A helical minibinder against an avian C-type lectin domain

The starting design was an 82-residue minibinder that lay with its third and fourth helices against the loops and strands of a C-type lectin domain-containing protein from Neognathae.

Starting design: PSEEDRKAMRRLIELLEKYLDAPPEEKKKIIEEVLEQVAILEKSENETIRTVAKLLRENFDVQYGELHPYDIKIYIALFKIQ

Target: MDQSRKGCSCPHCPEQWVTYRESCYFFSQEKKDWNSSQESCWAQGAHLLVISNTSEIAGLLPEDAHQISLIGLQNRTGSGWTWEDGSKLSGQKVLSNTLVQKCAVLLEGAIHASSCEVFAPRICEKSLQ

A model of the two together, with the target as the first chain:
């Protein structure tokens, strides 16, 4: 019934996207470097994952916790670790041993610094309108 | 990936996992074996595999012949998804 209405009920995400709280998430199988991954998210009207709170990680991870994924956090802009929405890293820890790793991945429920050149799956996020 | 790539990646993952738990006196020998597998993978026709192998060698060079556990976990995960 609801799907036959005028289509103004915009609480759903595109097919193959996961709905969680107020956002839609896409977990790619395709592997790309950080820049290409962001461009792929932009092409879908989305951006690489921005983590607002720990519950977002827990709600998204149960079936993908073992998989490495590129996220929307980088340290290449001269302003320290910065999310793609412009917010700064606050209360989250980036596991890093060197200053040369300027991008980030989600691995085993934690944020790790990584090279921006590795090819890995990505997590895209966009708002549920 | 080729059969040669898969064999080298399996061996490399085993070596990296061993390195995480190895006492200091064993780490140098393990690294020598790691670099043998890296040399194979750096010649892979698969670009994603070549890239990870080259980054691992660069990281090893930057860290004066050692590998940090955070980096090892990343490399294991990256090779496992190939």
């Amino acid at each position: 019934m609801d799907q036959s209405r005028k289509g103004c009920s915009c609480p759903h995400c595109p097919e193959q996207w996961v709905t969680y709280r107020e956002s839609c998430y896409f977990f790619s199988q395709e592997k790309k470097d950080w820049n290409s991954s962001q461009e792929s998210c932009w092409a879908q009207g989305a951006h690489l994952l921005v983590i607002s709170n720990t519950s977002e990680i827990a709600g998204l991870l149960p079936e993908d916790a073992h998989q490495i994924s590129l996220i929307g956090l980088q340290n290449r802009t001269g302003s320290g670790w910065t999310w793609e929405d412009g917010s700064k890293l606050s209360g989250q820890k980036v596991l890093s041993n060197t200053l040369v790793q300027k991008c980030a991945v989600l691995l085993e429920g934690a944020i790790h610094a990584s090279s921006c050149e590795v090819f890995a799956p990505r997590i895209c996020e966009k708002s549920l309108q | 990936p080729s059969e040669e790539d898969r064999k080298a990646m399996r061996r490399l993952i085993e070596l990296l996992e061993k390195y995480l738990d190895a006492p200091p006196e064993e780490k140098k020998k393990i690294i020598e074996e790691v670099l043998e597998q890296v040399a194979i993978l750096e010649k892979s026709e698969n670009e994603t595999i070549r890239t990870v192998a080259k980054l691992l060698r660069e990281n090893f060079d930057v860290q004066y012949g050692e590998l940090h556990p955070y980096d090892i976990k990343i490399y294991i995960a990256l090779f496992k998804i190939q």

On binder helix 3, Glu47, Thr48 and Thr51 gathered around target Phe119, while Leu55 covered target Ser115, Glu117 and Val118. Binder Gln63, His68 and Asp71 met the target's Asn97 loop. Along helix 4, Tyr70 rested on target Leu95 and Ser96, Ile74 on target His112, and Ala77, Leu78 and Ile81 on a patch around target Ile68.

All structures were modeled, and the binding effects estimated from them have not been tested experimentally. Each variant was compared with its parent, the best design up to that point.

1. I81N, on helix 4, was predicted to weaken binding. Isoleucine had packed against target Lys31, Ile68 and Pro121, whereas asparagine kept only the backbone hydrogen bond to Lys31. A short polar side chain probably could not cover this largely nonpolar surface.

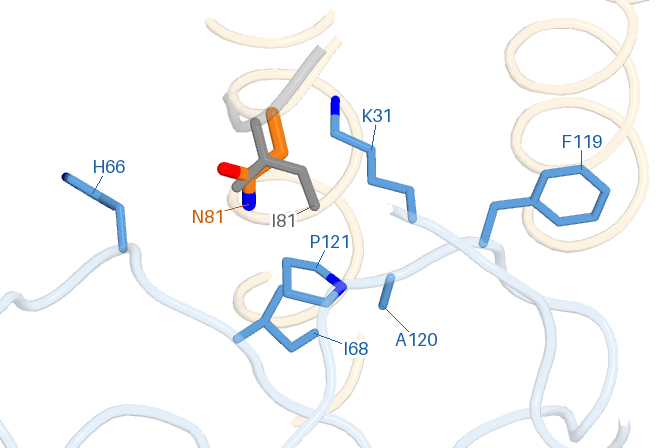
I81N is shown with the old side chain in gray, the new one in orange, and target residues including Lys31, Ile68 and Pro121 in blue. These views use one predicted model apiece and draw its polar contacts as dashes; a bond that most other predictions lack is treated as absent in the text.

2. With N59S and D71L together, predicted affinity was far lower. Binder Asn59 had only grazed target Gln101, but Asp71 had hydrogen-bonded to target Asn97 and Gln101. A leucine side chain cannot make those bonds, which may explain the loss, although the variant could not be placed reliably and neither mutation was tried alone.

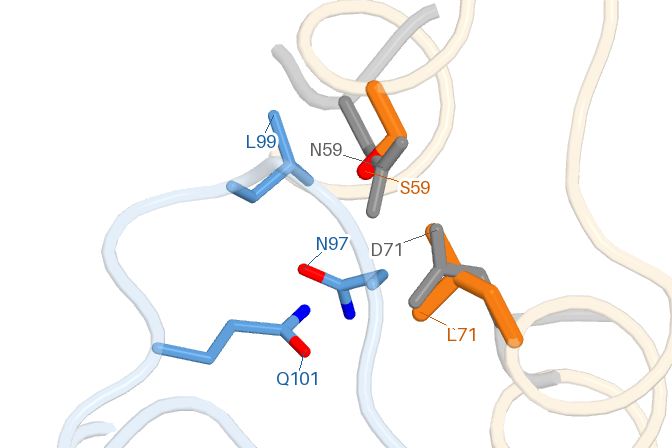
D71L and N59S are shown beside target Asn97, Leu99 and Gln101.

3. I81Q was expected to hurt. Glutamine retained the contacts with target Lys31 and added a hydrogen bond to the backbone of target Phe119, but lost target Ile68 and Pro121. As with asparagine, an amide seemed a poor exchange for hydrophobic packing, and the starting design remained the parent.

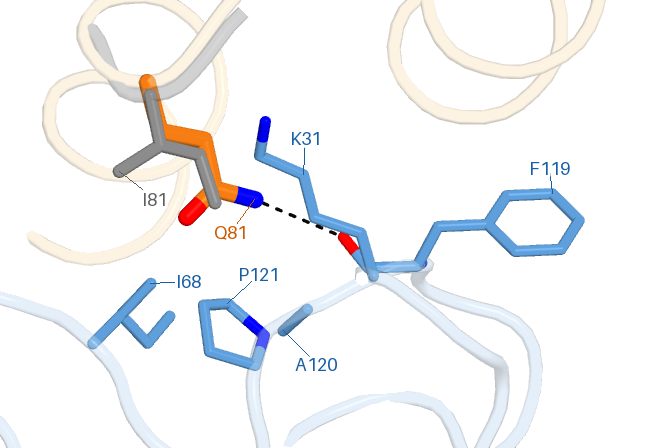
I81Q appears with target Lys31, Ile68, Phe119 and Pro121.

4. Pairing H68D with I74V was predicted to boost binding, and both were carried forward. In the binder loop, His68 had simply leaned on target Asn97, while aspartate also hydrogen-bonded to its side chain and backbone. Binder Tyr70 gained contact with that asparagine, and Gln63 lost its bond to it. The smaller Val74 still touched target His112. Either the new bonds or a better fit on helix 4 could have been responsible.

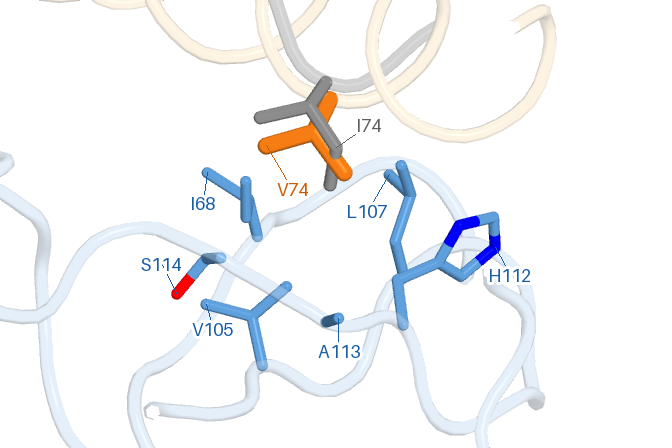
I74V is drawn among target Val105, Leu107, His112 and Ala113.

5. Predicted affinity decreased sharply with Y70E and I81N. In the parent, Tyr70 had lain across target Leu95, Ser96 and Asn97, and Ile81 across target Lys31, Ile68 and Pro121. No dependable binding arrangement emerged, plausibly because helix 4 lost packing at both ends. I81N had already been unfavorable alone, so the glutamate's share was uncertain.

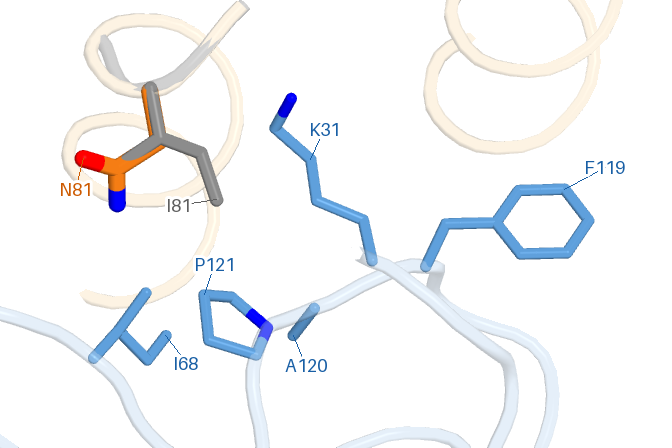
I81N is shown near target Lys31, Ile68 and Pro121, with the variant superimposed on the parent's pose.

6. N59L was predicted to strengthen binding and gave the next parent. On helix 3, asparagine had hardly reached target Gln101, whereas leucine packed against it. Binder Asp71 regained its hydrogen bond to that glutamine, while Tyr70 slipped off target Asn97. Even a polar residue offers methylene groups for packing, and leucine may have used these while sheltering the neighboring bond.

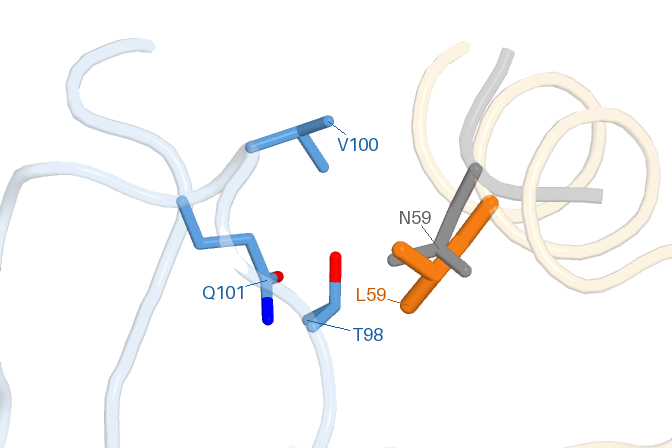
N59L is shown next to target Thr98, Val100 and Gln101.

7. The reversion D68H left predicted affinity essentially unchanged, and the parent kept Asp68. Histidine stayed against target Asn97 without the aspartate's hydrogen bonds. Those bonds therefore seemed to add little, perhaps because water competes for them, which pointed to Val74 as the likelier source of the gain in variant 4.

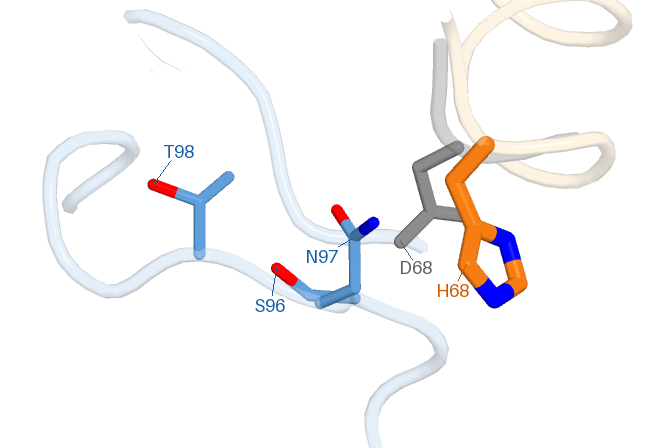
D68H appears beside target Ser96, Asn97 and Thr98.

8. Q63R was expected neither to help nor to hurt, and was not kept. Glutamine had only brushed target Thr98, and arginine made similarly faint contact with target Asn97 and Thr98. Elsewhere, binder Ile81 picked up target Ala120. Position 63 appeared too loosely engaged for the added charge to matter.

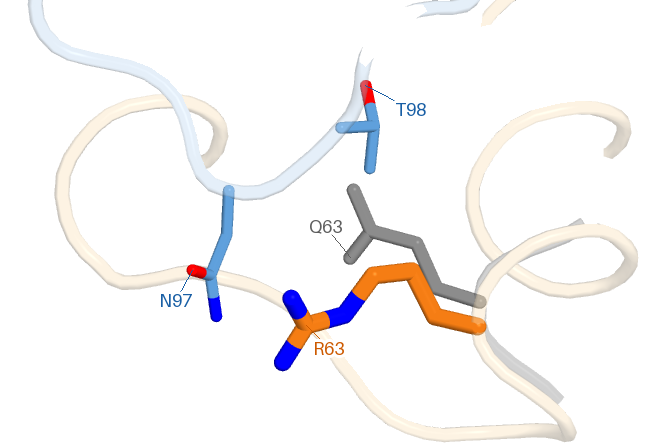
Q63R is drawn with target Asn97 and Thr98.

9. Predicted affinity held steady with T51S and L55N, so the parent stood. Ser51 remained on target Phe119 and added a hydrogen bond to its backbone. Asn55 kept target Val118 but exchanged leucine's packing on target Ser115 and Glu117 for a hydrogen bond to Ser115. Binder Thr48 and Val52 also gained contact with target Lys31 and Val118, respectively. Gains and losses may have canceled.

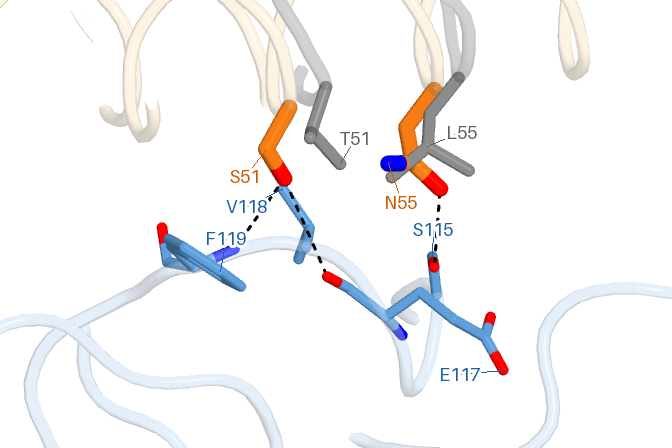
L55N and T51S are shown with target Ser115, Glu117, Val118 and Phe119.

10. A77T made no appreciable difference to predicted binding and was set aside. Threonine touched target Ile68 and Leu107 just as alanine had, while binder Ile81 lost contact with Ile68. The site apparently accepted a slightly larger residue without rewarding it.

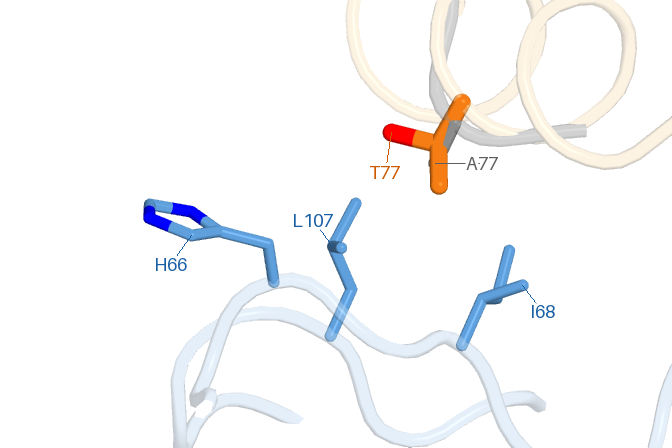
A77T appears near target His66, Ile68 and Leu107.

11. For T48Y, predicted affinity was about the same, and Thr48 stayed. Tyrosine preserved the contact with target Phe119 and extended to target Lys31. This end of helix 3 seemed to have room for a ring but little need of one.

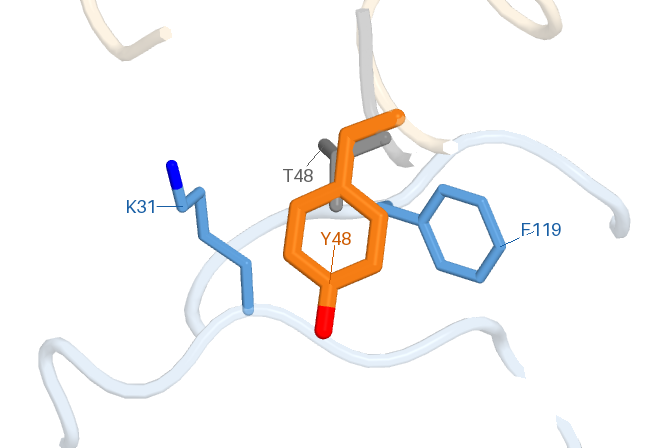
T48Y is shown with target Lys31 and Phe119.

12. L78F was predicted to diminish binding greatly. Both side chains packed against target Ile68 and Val118, so the contacts alone did not explain the result. One possibility is that a broad, rigid ring fitted poorly in a space suited to leucine.

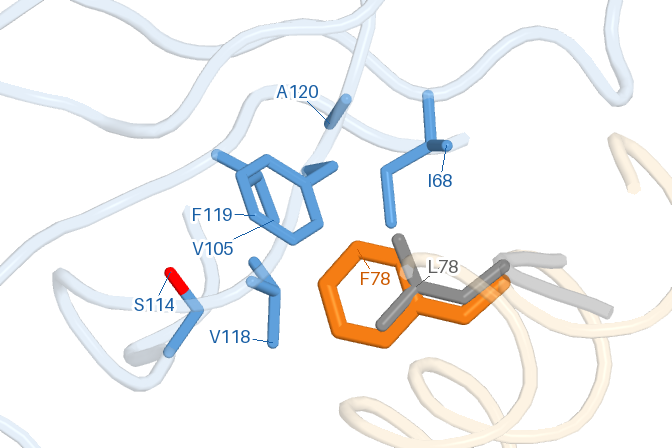
L78F is drawn among target Ile68, Val105, Val118 and Ala120.

13. Combining I40V and T51A had little effect on predicted binding, and neither was retained. Position 40, on binder helix 2, made no lasting target contact with either residue. Ala51 still met target Phe119, suggesting that the threonine hydroxyl was dispensable.

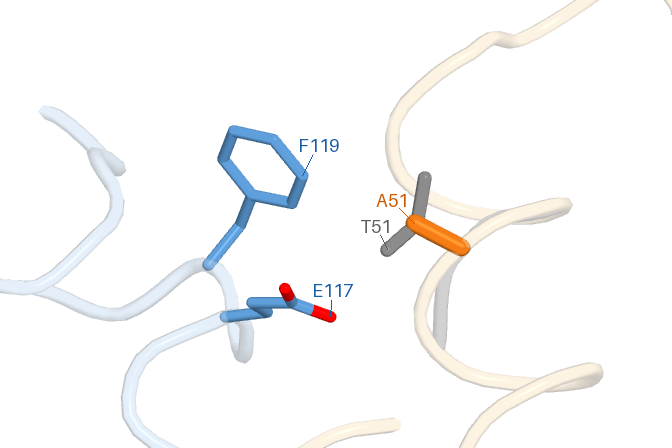
T51A appears beside target Glu117 and Phe119.

14. T51Y with L59Q was expected to hurt substantially. Tyr51 kept target Phe119 and added packing and a hydrogen bond to target Glu117, but binder Leu55 lost target Ser115. Gln59 merely skimmed target Thr98, Val100 and Gln101, giving up leucine's packing. That loss would agree with variant 6, though the bulky tyrosine may also have disturbed helix 3.

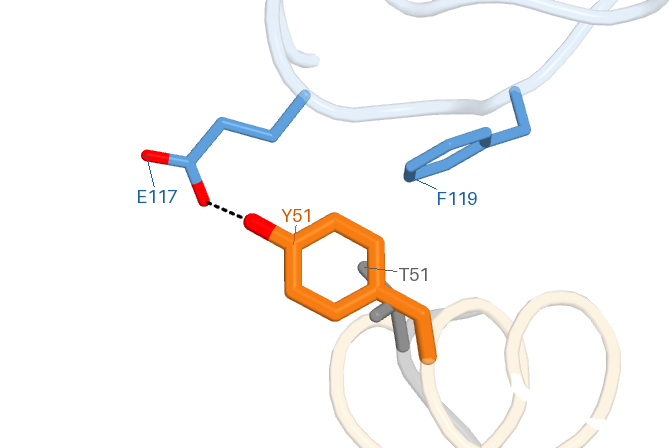
T51Y is shown with target Glu117 and Phe119.

15. Predicted affinity was much lower with Y75F and A77D. Binder Tyr75 had made only glancing contact with target Gln101 and Val118, whereas Ala77 had sat against target Ile68 and Leu107. Forcing a charge against those hydrophobic residues was the likelier problem, but the variant's placement was uncertain and the mutations were not separated.

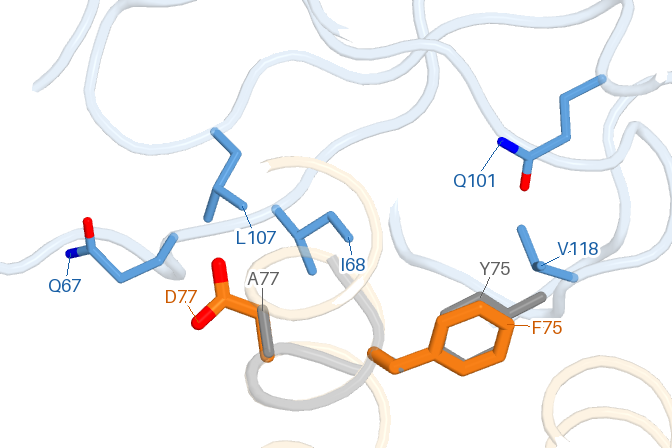
A77D and Y75F are shown near target Ile68, Gln101, Leu107 and Val118, with the variant superimposed on the parent's pose.

16. With V52N and D68H, predicted affinity increased, and both were kept. Valine had scarcely reached target Phe119, whereas Asn52 packed against it and hydrogen-bonded to its backbone. His68 again touched target Asn97 without the aspartate's bonds. Binder Thr48 gained target Lys31, Leu78 gained target Ala120, and Tyr70 formed a backbone hydrogen bond to target His112, while Ile81 lost its own to Lys31. Since D68H alone had been neutral in this parent, Asn52 probably supplied the improvement.

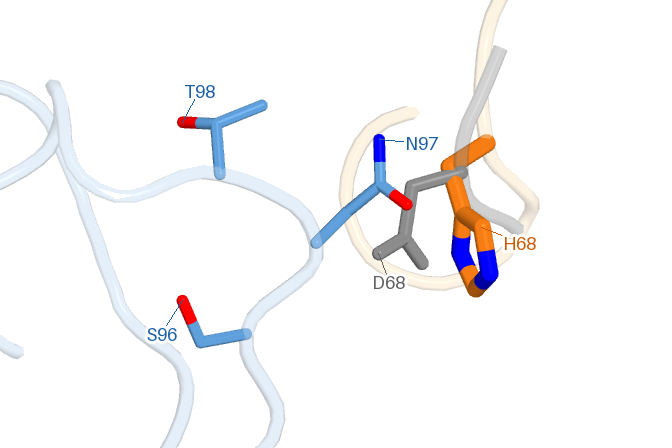
D68H is drawn alongside target Ser96, Asn97 and Thr98.

Variant 16 was the best overall. It differed from the start by V52N, N59L and I74V, its interface was modeled with confidence, and its predicted affinity was far higher than the starting design's.

Final design: PSEEDRKAMRRLIELLEKYLDAPPEEKKKIIEEVLEQVAILEKSENETIRTNAKLLRELFDVQYGELHPYDIKVYIALFKIQ

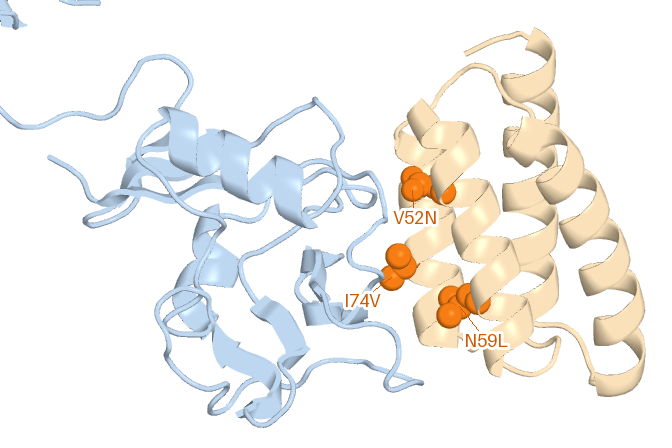
The whole final complex is shown with the target in pale blue, the binder in pale orange, and side chains that differ from the start as orange spheres.

Against this target, the predictions favor a helix 4 with modestly sized nonpolar side chains: Val74 on target His112, a small residue at 77 on target Ile68 and Leu107, Leu78 on target Ile68 and Val118, and Ile81 on target Lys31 and Pro121. On helix 3, they favor an asparagine at 52 that can reach the backbone of target Phe119, and a leucine at 59 against target Gln101. Binder Tyr70 and Asp71 appear worth keeping, although each was changed only in a pair.

Binder positions 48, 63 and 68 tolerated the alternatives tried, and 51 accepted small residues, so extra contacts there were no guarantee of higher predicted affinity. The predictions argue against a polar amide at 81 or phenylalanine at 78 and, less certainly, against a charge at 77 or a bulky ring at 51.